# Designing a minibinder against an Lsr2 family protein

The target is an Lsr2 family protein from Curtobacterium, possibly a single domain of it.

Target sequence: MAQKVTTHLVDDLTGDTIEDGHGRTITFGFDGAHYEIDLTDDNADALREAFSDYIAAARKVTGRSGRTSTSTSSAPKRGNSEELAKIREWANANGHEVSSRGRISQAVRDAYDAAH

Starting binder: SLYRRRLRMRLGGFRFDFELEVDPSGRRTLFADTRVRSEREERRVSRFVSRNFARIVRIMAARGMPFNRMIHRPFVDQ

All structures and binding effects described here come from computed predictions, not laboratory measurements.

## The end of strand 4 and the face of helix 1

Trial 1. Is the starting binder with replacements P74V and V76W worth pursuing?

Result: Yes, it is predicted to bind better and becomes the working design, on which further replacements are made. In binder strand 4, Pro74 only rests against target Lys4, whereas Val74 forms a backbone hydrogen bond with it. Unlike Val76, Trp76 bonds to the backbone of target Ala2 and lies along Ala2, Gln3 and Lys4. Binder Glu42 also gains a salt bridge to Lys4. Proline lacks a backbone NH, so removing it plausibly extends the strand pairing, though either replacement may contribute.

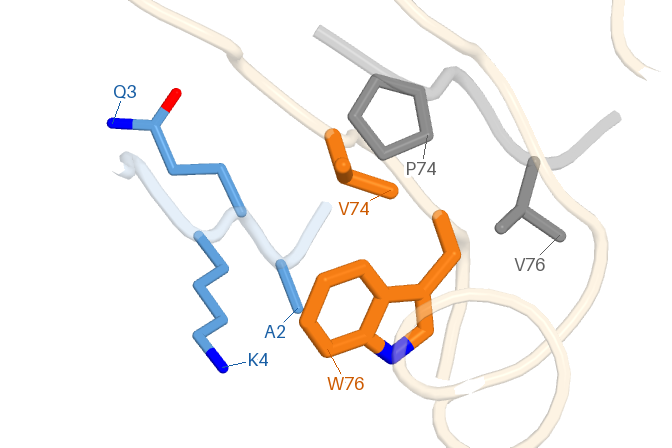
P74V and V76W beside target Ala2, Gln3 and Lys4, with old side chains gray, new ones orange and target residues blue. Only one of the repeated predictions is pictured each time, with dashes for its possible hydrogen bonds; the text counts only contacts that most of the models share.

Trial 2. What happens to binding if we go with F53I and Q78E?

Result: Predicted binding gets much weaker, so neither is kept. Phe53, in binder helix 1, touches target His8, Leu9, Val10 and Thr17; the smaller isoleucine reaches only His8 and Thr17, although binder Phe67 now meets Val10. Binder position 78 only grazes the target either way, making the lost ring the likelier cause.

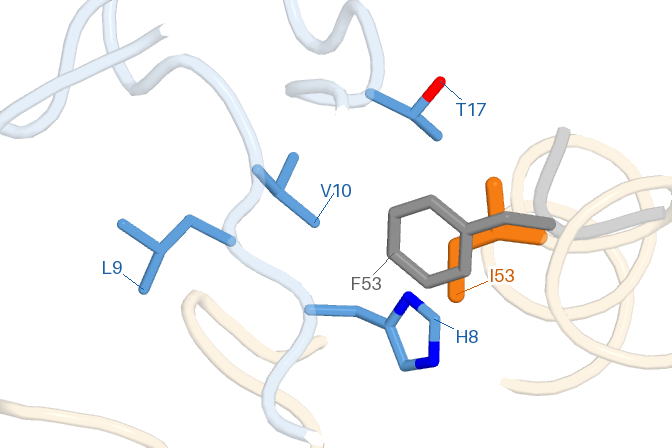
F53I with target His8, Leu9, Val10 and Thr17.

Trial 3. Should R27Y, A54L and W76R together be considered a downgrade from the working design?

Result: Yes, a large predicted downgrade, and they are dropped. Binder Arg76 keeps contact with target Gln3 but loses the backbone bond to Ala2, and binder Glu42 loses its bridge to Lys4. In strand 3, Tyr27 trades a salt bridge with target Glu36 for a hydrogen bond to Asp38. Leu54's closer fit against target Thr17 apparently cannot compensate.

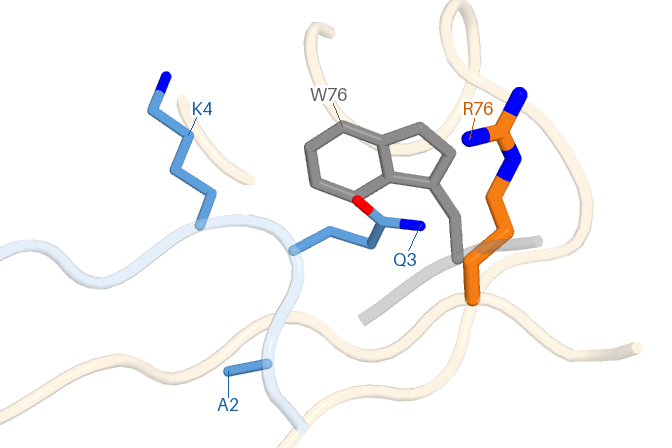
W76R with target Ala2, Gln3 and Lys4.

Trial 4. Is the variant with T34V, V74P and W76V worth pursuing?

Result: No, it is predicted to bind worse and is set aside. Restoring binder Pro74 and Val76 removes the backbone bonds to target Lys4 and Ala2, along with binder Glu42's salt bridge. Position 34 has no lasting target contact in either form, which points to the shortened pairing.

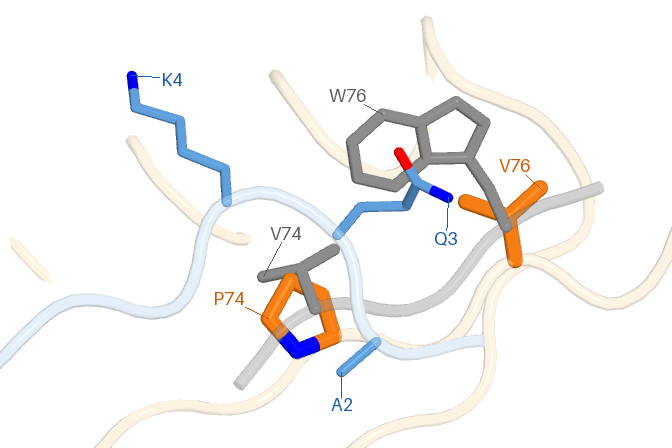
V74P and W76V with target Ala2, Gln3 and Lys4.

Trial 5. What happens to binding with R27Y, N68D and F75D?

Result: Modelled binding weakens sharply, and the working design stays. In the binder loop, Asp68 keeps the backbone bond to target Val10 but brings a negative charge near target Asp12, probably causing repulsion. Tyr27 again gives up the bridge to target Glu36. Asp75 hydrogen-bonds to target Gln3 but loses phenylalanine's contact with Met1. Any of these could hurt.

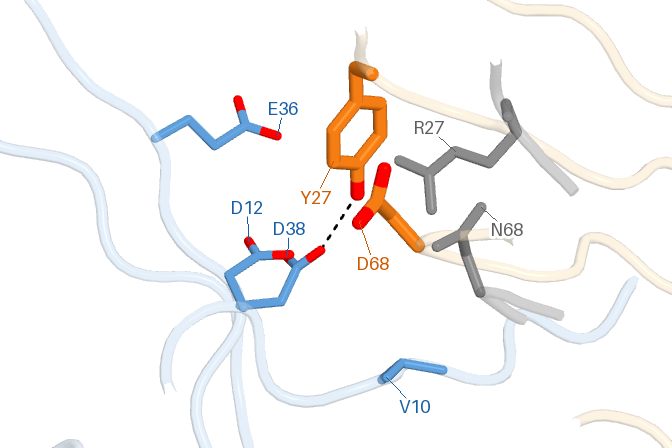
N68D and R27Y with target Val10, Asp12, Glu36 and Asp38.

Trial 6. Is F53I with A54G a downgrade from the working design?

Result: Yes, a severe predicted downgrade, so both are discarded. The binder cannot be placed reliably, leaving its new contacts unknown. It again lacks the ring that covers target His8 through Val10, and glycine, replacing an alanine that skims target Thr17, may destabilize helix 1.

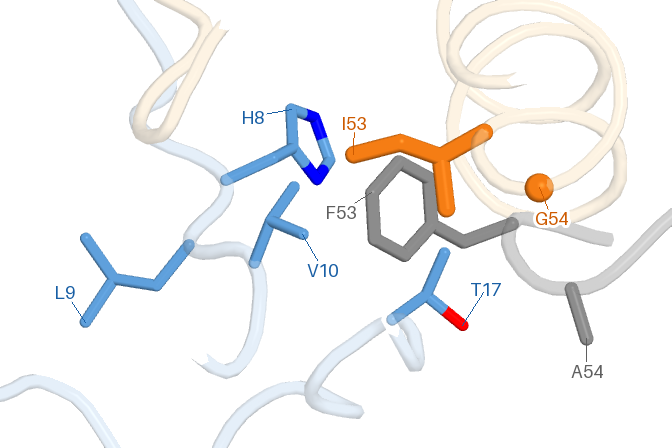
F53I and A54G with target His8, Leu9, Val10 and Thr17.

## Along strand 4

Trial 7. Is the variant with R35Q, E42D and R69L worth pursuing?

Result: No, it is predicted to bind far worse and is dropped. Binder Arg69 lies against target Leu9, whereas Leu69 only brushes Thr7, His8 and Leu9, and the binder shifts position. Asp42 preserves the salt bridge to target Lys4, and Gln35 loses only a faint contact with target Met1. Suspicion therefore falls on R69L, though it is not tested alone.

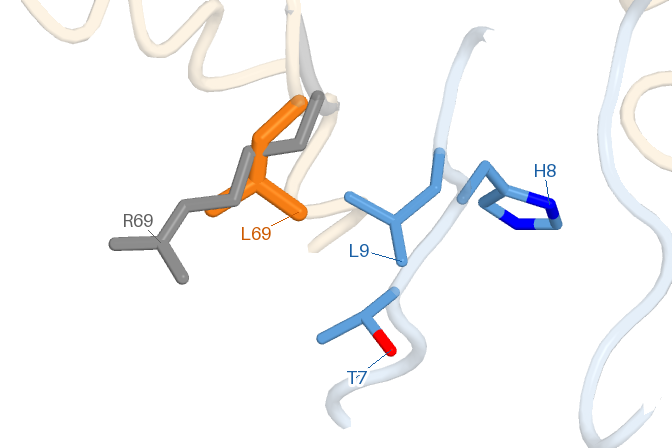
R69L with target Thr7, His8 and Leu9, the old binder superimposed on the new pose.

Trial 8. What happens if we go with M70S and F75E?

Result: Predicted binding falls steeply, and neither is kept. In the working design, Met70 bonds to the backbone of target His8 and nestles against that residue, while Phe75 touches target Met1 and Gln3. The variant has no dependable placement, but losing these large nonpolar side chains is a plausible cause.

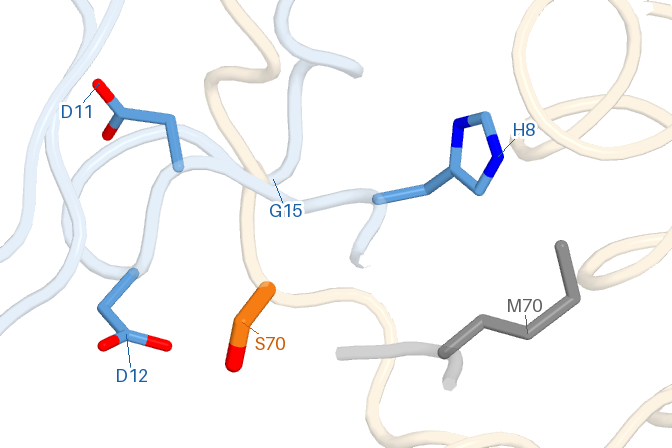
M70S overlaid on the earlier design's pose, with target His8, Asp11, Asp12 and Gly15.

Trial 9. Should F75Y with W76V count as a downgrade?

Result: No, it is essentially a lateral move in the prediction, and the working design stays. Binder Tyr75 meets target Met1 and Gln3 as phenylalanine does. Val76 covers less of the target than tryptophan but retains the backbone bond to Ala2. This suggests proline was the main problem in trial 4, although Tyr75 could be masking a cost here.

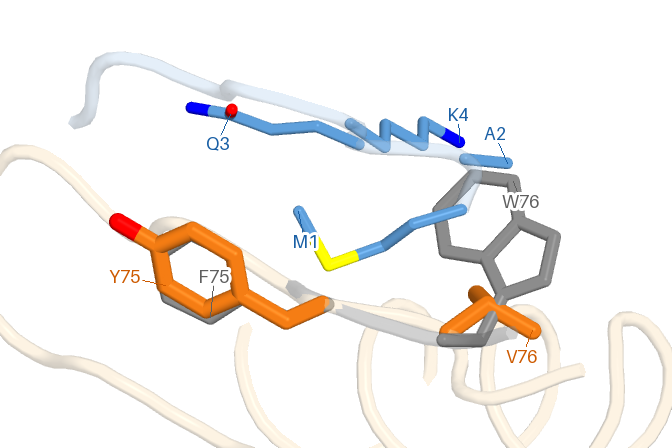
F75Y and W76V with target Met1, Ala2, Gln3 and Lys4.

Trial 10. Is the variant with R73E and F75L worth pursuing?

Result: No, it is expected to bind far worse and is discarded. No trustworthy arrangement emerges. Binder Arg73 had rested on target Val5, and reversing its charge may suit this acidic site poorly. Leu75 also removes the ring beside target Met1 and Gln3.

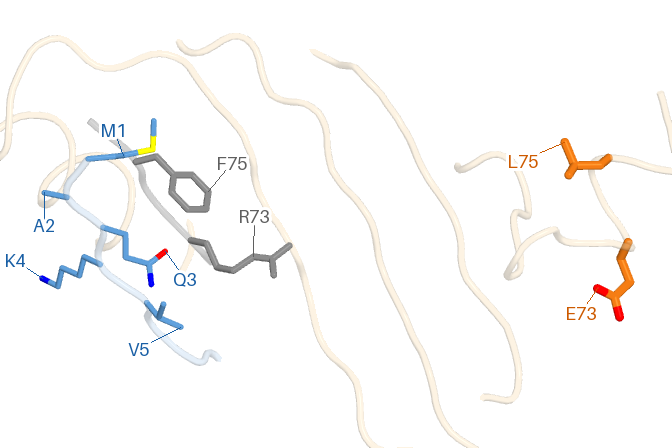
R73E and F75L overlaid on the earlier design's pose, with target Met1 through Val5.

Trial 11. What happens to binding with M60L and H72A?

Result: Predicted binding improves, and both join the working design. Binder Ala72 keeps histidine's backbone bond to target Thr6, while position 60 in helix 1 makes no persistent target contact before or after. The contacts do not explain the gain.

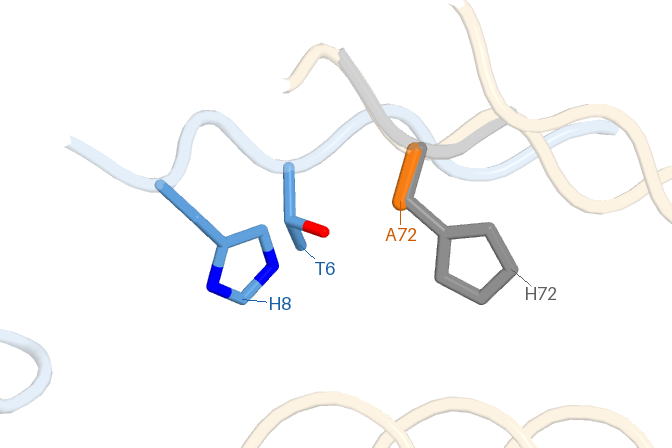
H72A with target Thr6 and His8.

## Helix 1 and the adjoining loop

Trial 12. Are A54E, V57Y and N68H together a downgrade from the working design?

Result: No, they are a predicted upgrade and are carried forward. Binder Tyr57 spans target Val10 and Thr17, where valine reached only Thr17. Glu54 has less contact with Thr17 than alanine did, and His68 preserves the backbone bond to Val10. Binder Phe67 takes over from Phe53 against Val10, while Arg27 loses its bridge to target Glu36 and Arg69 its contact with target Thr7. Aromatic coverage of Val10 may outweigh these losses, but no single replacement can be credited.

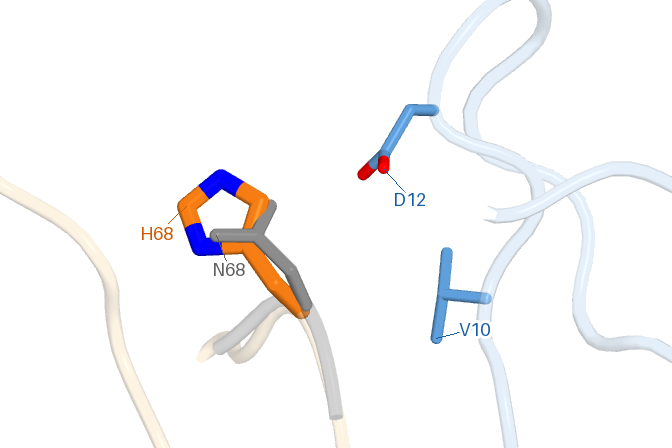
N68H with target Val10 and Asp12.

Trial 13. Is the variant with S46Y and F67H worth pursuing?

Result: No, its computed binding is far worse, so it is dropped. Its position on the target is uncertain. Tyrosine may be too bulky where binder Ser46 just reaches target Lys4, and the more polar His67 may cover target Val10 less well than phenylalanine.

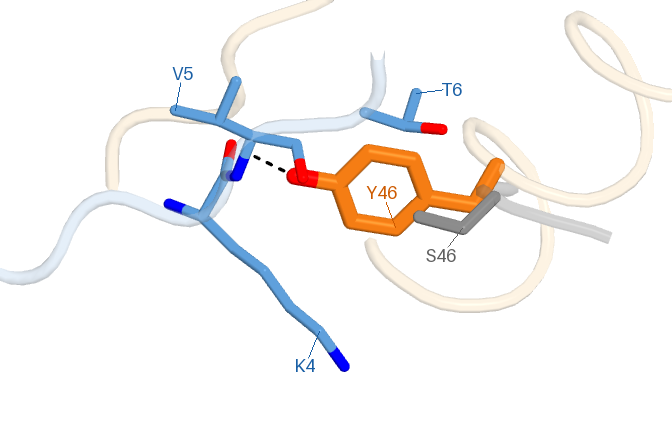
S46Y with target Lys4, Val5 and Thr6.

Trial 14. What happens if we go with V49Y and F75I?

Result: Predicted binding gets weaker, and the working design stays. Despite its size, binder Tyr49 makes less contact with target His8 than valine does. Ile75 only skims target Ala2 and Gln3, where phenylalanine sat against Gln3. Both seem to fit less well, even though binder Phe53 regains target Val10.

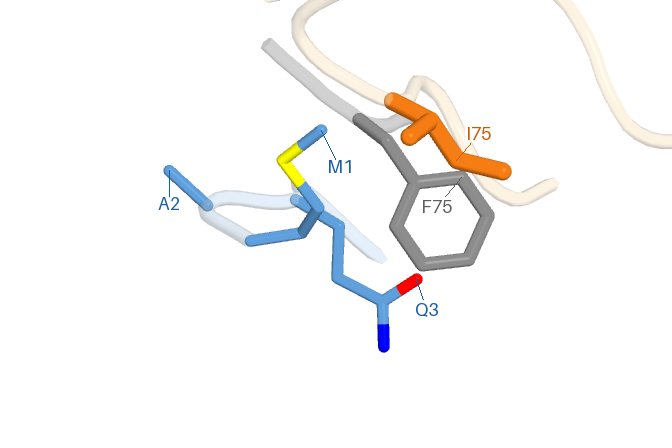
F75I with target Met1, Ala2 and Gln3.

## The loop and its continuation into strand 4

Trial 15. Should F67Y, A72V and V74A be considered a downgrade?

Result: Yes, a large predicted downgrade, and none is kept. Binder Tyr67 still touches target Val10, and positions 72 and 74 retain their backbone bonds to target Thr6 and Lys4. The losses appear elsewhere: binder Ser50 releases target Asp20, Tyr57 leaves target Thr17, and Arg27 switches from target Asp12 to Glu36. The binder may be seated differently, but the local contacts do not show why.

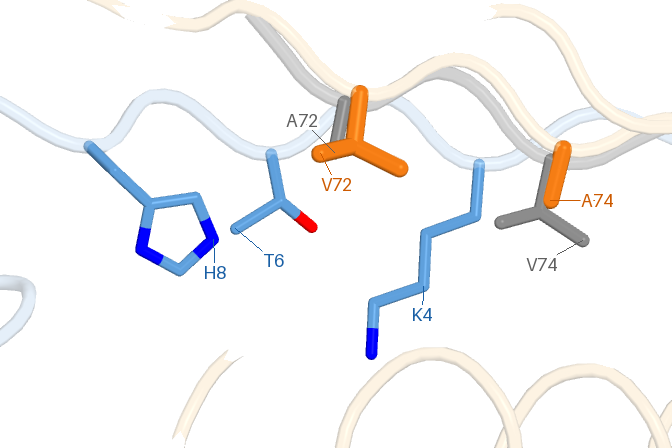
A72V and V74A with target Lys4, Thr6 and His8, the old binder superimposed on the new pose.

Trial 16. Is the variant with S50K and H68L worth pursuing?

Result: No, it is predicted to bind far worse and is set aside. No reliable complex emerges. Lysine may be too long to reproduce binder Ser50's hydrogen bond to target Asp20, despite its complementary charge. Leu68 puts a nonpolar group where histidine bonded to the backbone of target Val10, perhaps a poor match for nearby Asp12.

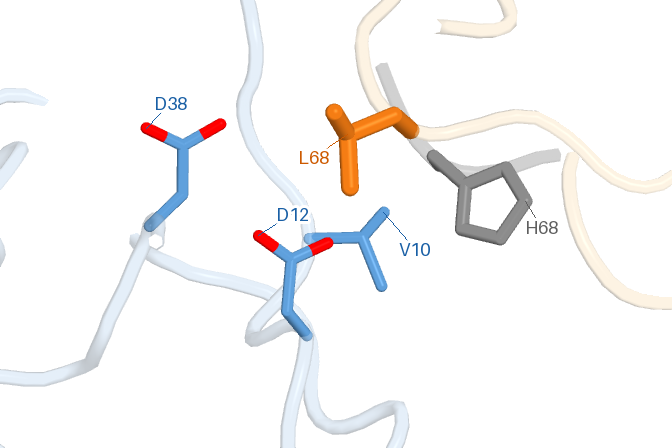
H68L with target Val10, Asp12 and Asp38.

Trial 17. What happens to binding with R69V and R73F?

Result: Modelled binding becomes much weaker, and both are discarded. In the working design, Arg69 lies against target Leu9, hydrogen-bonds to Thr25 and forms salt bridges with Glu36 and Asp38, while Arg73 touches target Val5. The variant cannot be positioned with confidence, but valine cannot supply those polar interactions, and the lost positive charge probably matters.

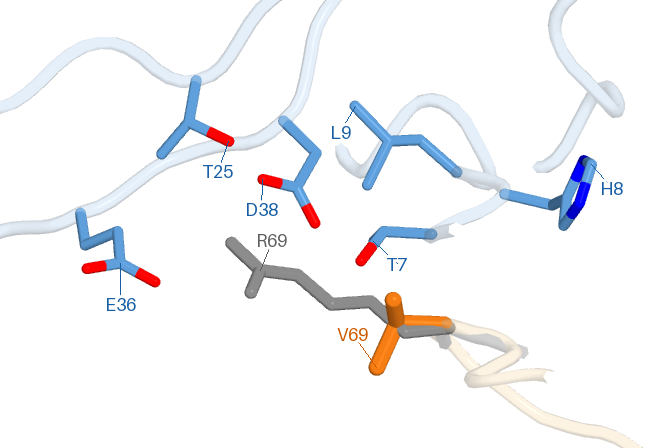
R69V overlaid on the earlier design's pose, with target Leu9, Thr25, Glu36 and Asp38.

## The whole interface

The best design comes from trial 12 and is predicted to bind far better than the start, with a confidently modelled interface. It carries A54E, V57Y, M60L, N68H, H72A, P74V and V76W.

Final binder: SLYRRRLRMRLGGFRFDFELEVDPSGRRTLFADTRVRSEREERRVSRFVSRNFERIYRILAARGMPFHRMIARVFWDQ

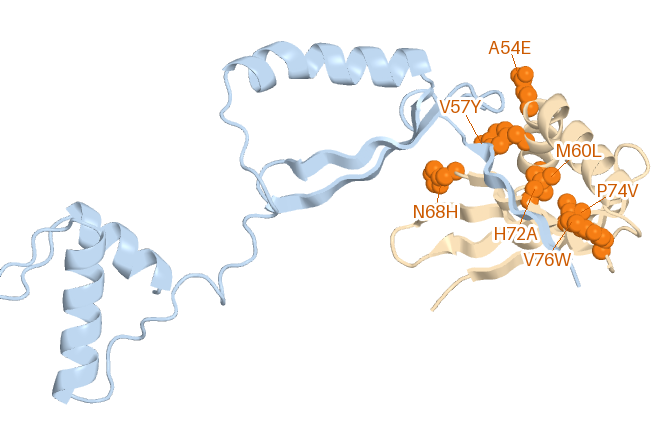
The final complex, with the target pale blue, the binder pale orange and side chains that differ from the start as orange spheres.

The predictions favor a binder whose positions 68, 70, 72, 74 and 76 pair backbone to backbone with target Val10, His8, Thr6, Lys4 and Ala2. Side-chain preferences are inferred from grouped replacements: histidine or asparagine at 68, methionine at 70, alanine at 72, valine at 74, an aromatic ring at 75, and tryptophan or possibly valine at 76.

Alongside that strand, they favor binder aromatics at 53, 57 and 67 over the target patch of His8, Leu9, Val10 and Thr17, with compact residues at 46, 49 and 50. Favored charges are complementary: binder Arg27 and Arg69 face the target's acidic Asp12, Glu36 and Asp38, and binder Glu42 faces target Lys4. The predictions argue against proline at binder position 74, acidic residues at 68, 73 or 75, and giving up Phe53 or Arg69.